An arginine on a helix of FlgN, a flagellar protein from Burkholderiaceae, stands out at this site: the starting nanobody meets it with an aromatic ring, a hydrogen bond and a salt bridge. Structures and binding outcomes alike are computed here rather than measured.

Target sequence: MTRGEAVKRLIMNLRGDLARYEAFGDLLEKQLLAALSHDGVEMSRINAEVLVLAETLSVNLKARRVLAASIVGGDGPATIGDVLAKLSAAPREVLSRESQRFAECVERCKRLNERNAELIVSQQEILQRVFQKGDDLYAPN

Starting nanobody: QVQLQESGGGLVQAGGSLRLSCAVSGISLSEVNLYWYRQAPGKQRELVAIILSSGATGYADSAKGRFTISRDNTKNTVYLQMDNLKPEDTAVYYCNALDRSGDYWGQGTQVTVSS

This is the structural model for those sequences.
Amino acid sequence: MTRGEAVKRLIMNLRGDLARYEAFGDLLEKQLLAALSHDGVEMSRINAEVLVLAETLSVNLKARRVLAASIVGGDGPATIGDVLAKLSAAPREVLSRESQRFAECVERCKRLNERNAELIVSQQEILQRVFQKGDDLYAPN
Amino acid sequence: QVQLQESGGGLVQAGGSLRLSCAVSGISLSEVNLYWYRQAPGKQRELVAIILSSGATGYADSAKGRFTISRDNTKNTVYLQMDNLKPEDTAVYYCNALDRSGDYWGQGTQVTVSS
């Protein structure tokens, strides 16, 4: 796989998970509404959807780590900063923009989860797996 | 730059009504979730009401049946109508907007309900 092909796949992977994190944020908003209305049926539905998203996000994170390592070509895990340092100006700008959008969306989901936390203890454990693993490919600073 | 400005607070007798306003600049209300919180002296800040970008609303138990959150997208303003006010409703009321880029707070407006 060429470096150019790996960068393209990395950008596409980030864009796919950006959409998934946006859907995740929407679920967290619905979760708050369900908690305020004491709707246990809706809460169970939301938790099931969150579990599916969490599994997909985990798989895609592993794929991003492999792509980043192949781009950087060194020992140990690659950061988004390491990847950006290997790129010419045009692809660097695209990846930097996409990774910033991604990081913002992840941070929004963390904030939404923290607001829900006092009401939904079991949901916090599931989301901690997603956020505790943190993808440094989307947290540039 | 996103900015929030609360207004409409004041002193009111128990059983009375107030309408709080949160004027939003720098972002459209159709793109943001907006929350009303309150904080009484010596207490933790608590959620009062939410209106999502979709228009869906929710209320804390303390607010249900007495408070109504609404918005006017043409004025980019969110409202909290507070009816049948009680001394326990005395607090600083804050509006808060959450979107993809940030978490934004107003400076608050004091509501005082005398018995």

Numbering is sequential along each chain and follows no antibody scheme. The target's arginine, Arg115, contacts binder Tyr35, Asn96 and Asp103. Nearby, the target offers a hydrophobic patch (Leu32, Leu33, Leu36 and Leu112) bordered by charged residues. Each candidate applies swaps to the baseline, the best binder so far.

## Candidate 1

Swapping Tyr35 to Phe in CDR1 and Leu98 to Gln in CDR3 greatly reduces predicted binding. Phe35 still rests against target Arg115, while Gln98 keeps target Leu112 but loses Arg111. New contacts from binder Tyr37 and Ile50 do not compensate. The cost may come from the missing hydroxyl, a polar amide in a hydrophobic spot, or both.

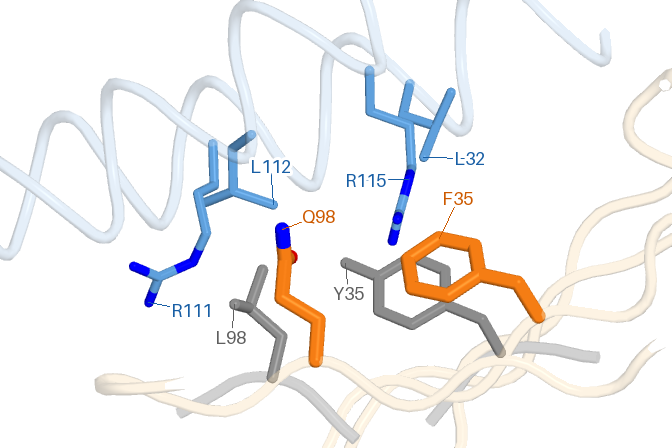
Tyr35 to Phe and Leu98 to Gln, with old side chains gray, new ones orange, and target Leu32, Arg111, Leu112 and Arg115 blue. These views use one predicted model apiece and draw its polar contacts as dashes; the discussion ignores those that don't recur across predictions.

## Candidate 2

With Asp99 to Asn and Gly102 to Ser, both in CDR3, predicted binding is essentially unchanged. Both positions only graze the target before and after. A new backbone hydrogen bond from binder Ser101 to target Arg111 brings no evident benefit, and the baseline stays.

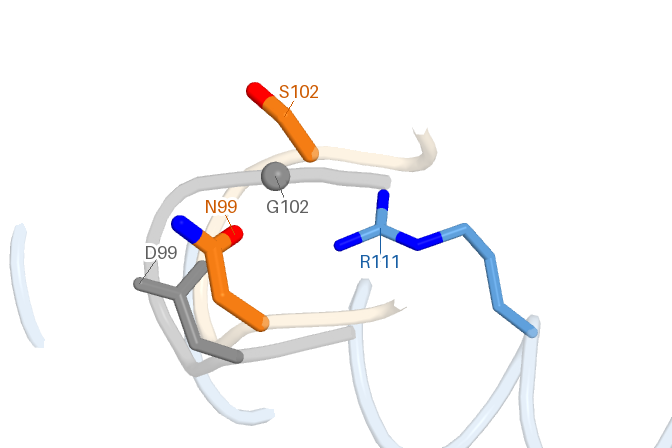
Asp99 to Asn and Gly102 to Ser beside target Arg111.

## Candidate 3

Gly58 to Phe in CDR2 reduces predicted binding. The ring gains contact with target Leu36, but the binder's framework pays: Leu47 leaves target Leu32 and Leu36 for Leu119, and Asp61 loses its hydrogen bond to target His38. The added bulk probably displaces these neighbours.

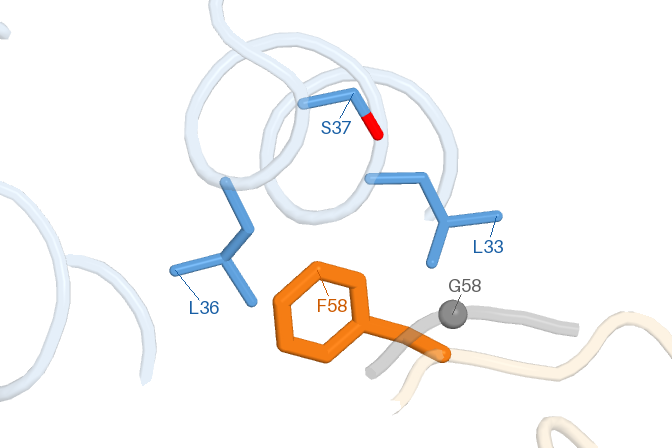
Gly58 to Phe with target Leu33, Leu36 and Ser37.

## Candidate 4

When Ile50 to Tyr in CDR2 accompanies Leu98 to Ile, predicted binding is sharply reduced. The complex cannot be modelled reliably, so the new contacts are unknown. Tyrosine may crowd the target leucines that Ile50 skims, or isoleucine's branching may fit poorly against target Arg111 and Leu112.

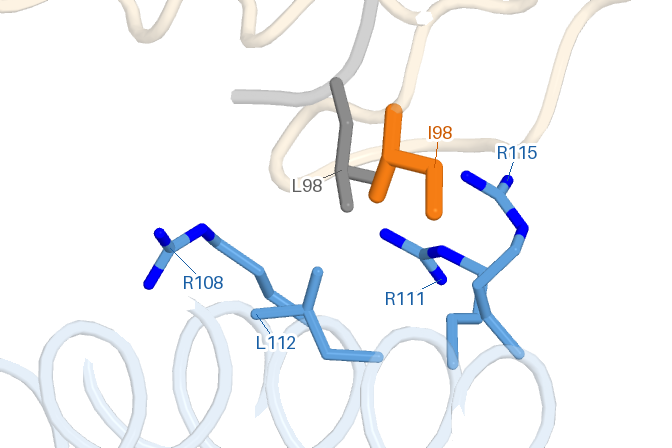
Leu98 to Ile with target Arg108, Arg111, Leu112 and Arg115.

## Candidate 5

Leu52 to Trp in CDR2, together with Gly102 to Arg, leaves predicted binding greatly reduced. Again no dependable placement emerges. Tryptophan may be too large where Leu52 lies against target Glu29 and Leu33, and the new arginine may repel target Arg111.

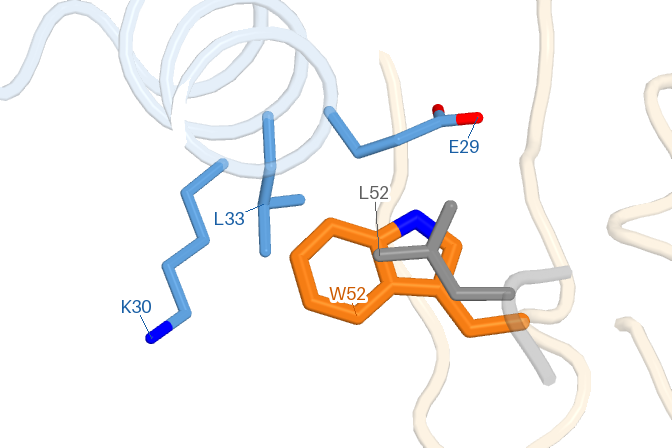
Leu52 to Trp with target Glu29, Lys30 and Leu33.

## Candidate 6

Asn33 to Pro in CDR1 improves predicted binding and enters the baseline. Proline gives up a hydrogen bond to target Glu29 but stays in contact with it. Binder Ile50 now settles against target Leu32 and Leu33, and binder Tyr37 hydrogen-bonds to target Arg115, although binder Lys64 loses its bond to the target Leu36 backbone. Proline's rigidity may seat the nanobody more closely on the hydrophobic patch.

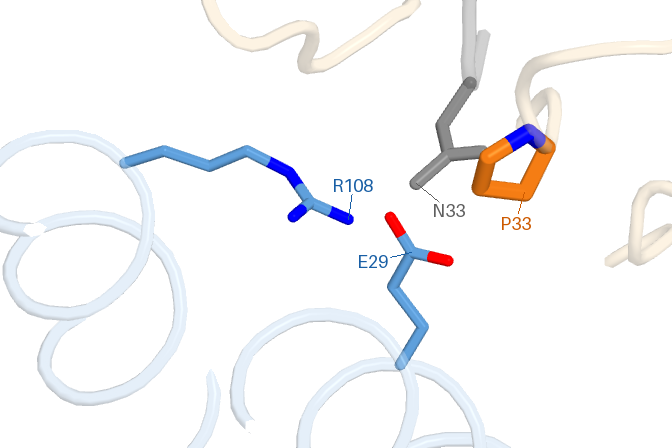
Asn33 to Pro with target Glu29 and Arg108.

## Candidate 7

After the CDR3 swaps Asn96 to Phe and Asp103 to Ala, predicted binding is strongly reduced. Their hydrogen bond and salt bridge to target Arg115 vanish, and the nanobody docks differently, with both new residues against target Ala54 and the Ala103 backbone bonded to target Tyr21. This suggests that the polar pair anchors the original orientation.

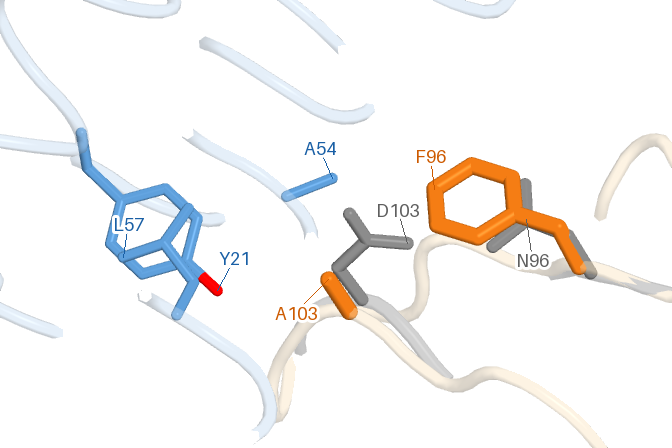
Asn96 to Phe and Asp103 to Ala near target Tyr21, Ala54 and Leu57, with the old binder superposed on the new pose.

## Candidate 8

Combining binder Pro33 to Leu with Gly102 to Thr reduces predicted binding. The leucine still contacts target Glu29 and Thr102 remains peripheral, but binder Ile50 loses target Leu33 and Leu36. Despite gains at target His38 and Arg111, removing proline may loosen the hydrophobic fit, though threonine could share responsibility.

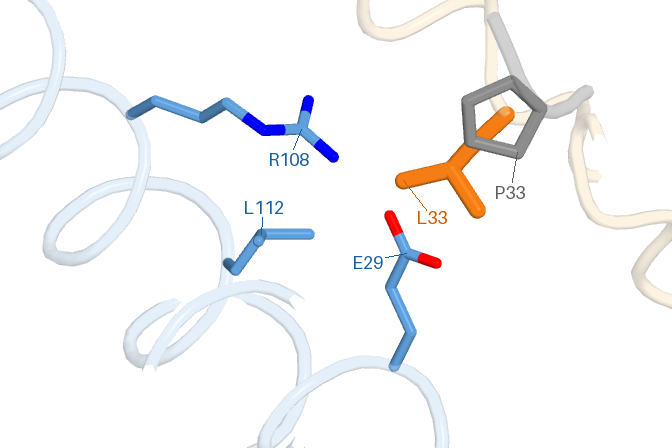
Pro33 to Leu near target Glu29, Arg108 and Leu112, with the old binder superposed on the new pose.

## Candidate 9

With Ser53 to Arg in CDR2 and Ser101 to Tyr in CDR3, predicted binding is improved, and both swaps are kept. Neither serine has a stable contact. Arg53 forms salt bridges with target Asp26 and Glu29, despite lying near target Arg108, and Tyr101 leans on target Glu104. Longer side chains appear to extend the interface, though their separate contributions are unknown.

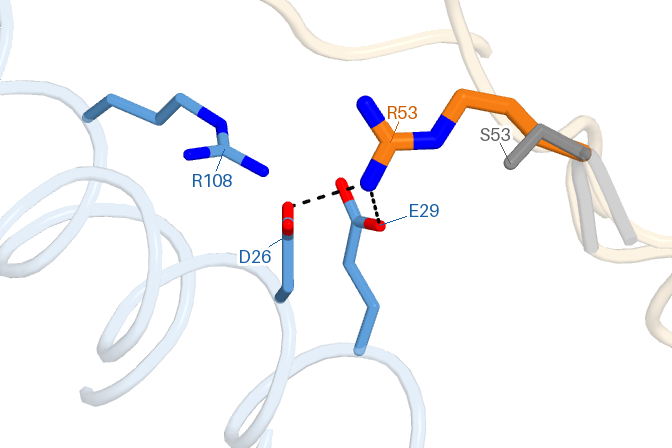
Ser53 to Arg with target Asp26, Glu29 and Arg108.

## Candidate 10

Tyr59 to Phe in CDR2 and Leu98 to Met together improve predicted binding and join the baseline. Position 59 stays marginal, near target Leu36. Met98 retains target Arg111 and Leu112 while giving up Arg115, and the backbone of binder Asp99 gains a hydrogen bond to Arg111. Flexible methionine may let CDR3 settle, but neither swap is tested alone.

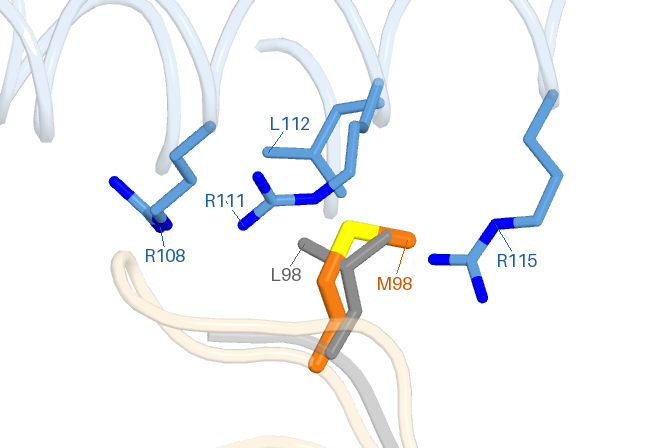
Leu98 to Met with target Arg108, Arg111, Leu112 and Arg115.

## Candidate 11

Pairing Thr57 to Ser in CDR2 with Asp99 to Phe gives reduced predicted binding. Position 57 only brushes target Leu33 either way. Phe99 loses the backbone bond to target Arg111 and finds no lasting partner, while binder Arg100 loses its salt bridge to target Glu104 and its packing against Glu104 and Arg108. A disturbed CDR3 conformation is a plausible cause.

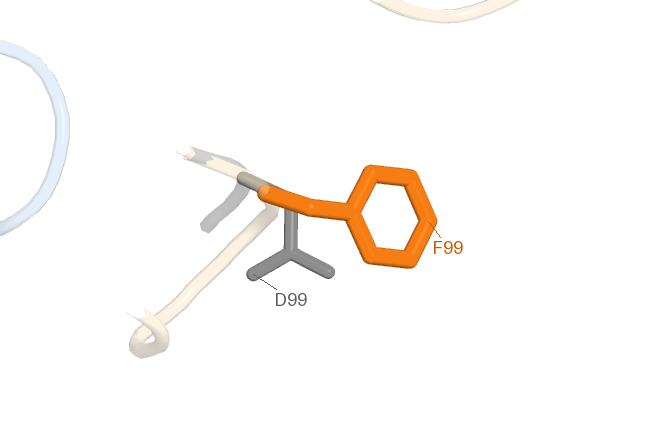
Asp99 to Phe, with no target residue near enough to draw.

## Candidate 12

Phe59 to Thr and Tyr101 to His leave predicted binding about the same, and neither is retained. His101 makes lighter contact with target Glu104 than tyrosine does, while binder Asp61 gains packing against target His38. Position 59 still only skims target Leu36, so both positions appear tolerant.

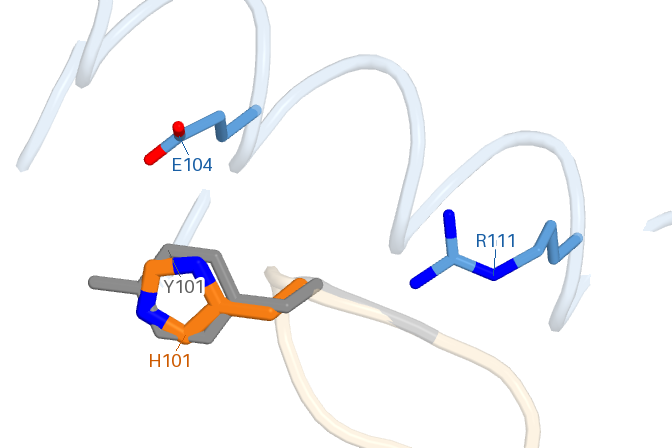
Tyr101 to His with target Glu104 and Arg111.

## Candidate 13

On swapping Met98 to Arg alone, predicted binding is greatly reduced. The arginine contacts target Leu112 and Arg115 and hydrogen-bonds to the backbone of target Arg111, but it places positive charge beside both target arginines. Repulsion probably outweighs the added bond, and binder Ile50 also loses target Leu33.

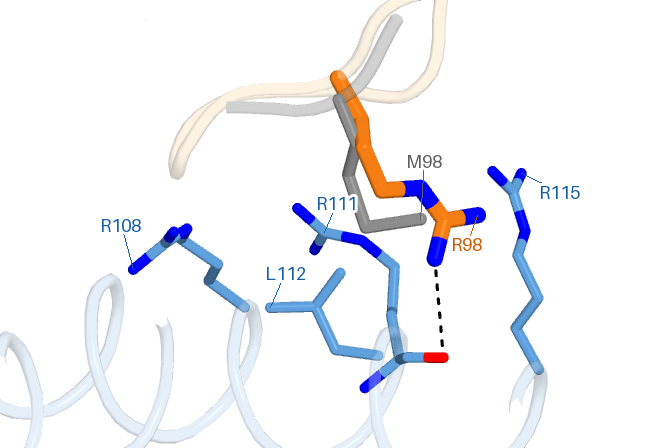
Met98 to Arg with target Arg108, Arg111, Leu112 and Arg115.

## Candidate 14

Tyr35 to Arg with Gly58 to Ile sharply reduces predicted binding, and no trustworthy complex results. In the baseline, Tyr35 lies against target Leu32 and Arg115 and hydrogen-bonds to the latter. Arginine would plausibly repel Arg115, while Ile58 may crowd the target's leucines.

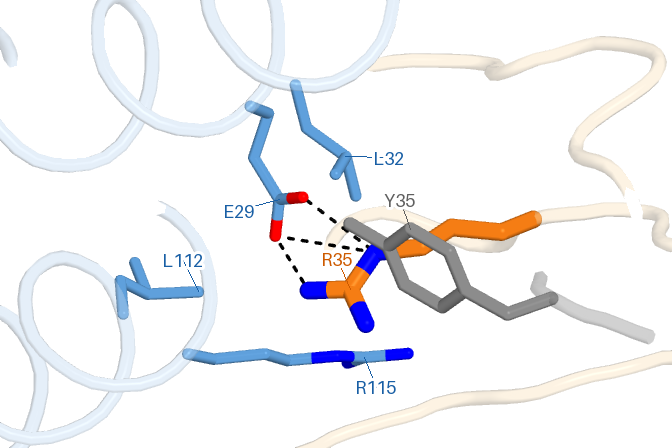
Tyr35 to Arg with target Glu29, Leu32, Leu112 and Arg115.

## Candidate 15

With Pro33 to Ala and Gly58 to Ala, predicted binding is effectively unchanged, and the baseline stands. Ala33 has less contact with target Glu29 than proline does, whereas Ala58 fits against target Leu33 and Leu36, which glycine hardly reaches. A small loss and a small gain may cancel.

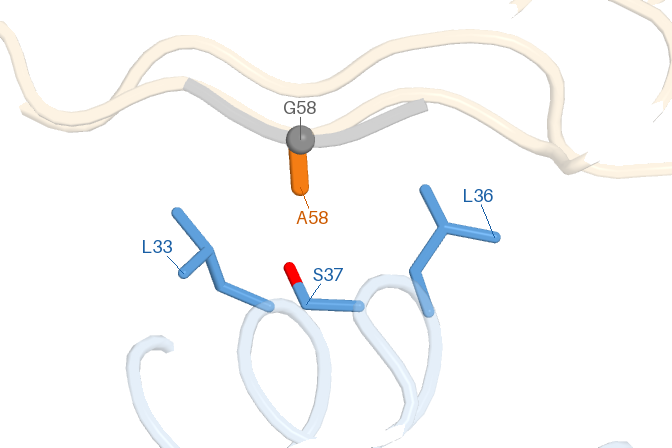
Gly58 to Ala with target Leu33, Leu36 and Ser37.

## What the predictions favor

Candidate 10 is the best design overall, with predicted binding greatly improved over the start and a confidently modelled interface. It carries Asn33 to Pro, Ser53 to Arg, Tyr59 to Phe, Leu98 to Met and Ser101 to Tyr.

Final sequence: QVQLQESGGGLVQAGGSLRLSCAVSGISLSEVPLYWYRQAPGKQRELVAIILRSGATGFADSAKGRFTISRDNTKNTVYLQMDNLKPEDTAVYYCNAMDRYGDYWGQGTQVTVSS

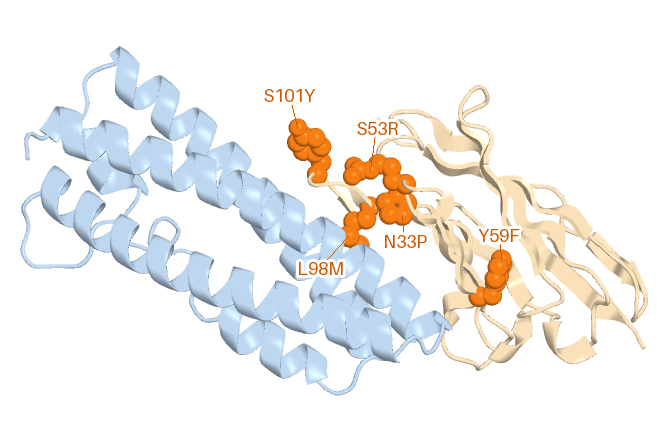
The final complex, with the target pale blue, the binder pale orange and side chains that differ from the start as orange spheres.

The predictions favor aliphatic binder residues (Leu47, Ile50 and Leu52) over target Leu32, Leu33 and Leu36, and methionine or leucine at binder position 98 against target Arg111 and Leu112. They also favor keeping binder Tyr35, Asn96 and Asp103 around target Arg115. Proline is preferred to asparagine at binder position 33. At the edges, binder Arg53 and Arg100 pair with target Asp26 and Glu104 respectively, while binder positions 59 and 101 seem permissive.

The models disfavor positive charge facing the target's arginines, most clearly at binder position 98, and removal of the polar pair at 96 and 103. Binder position 58 is best kept small, and paired swaps suggest avoiding large rings at 50, 52 and 99.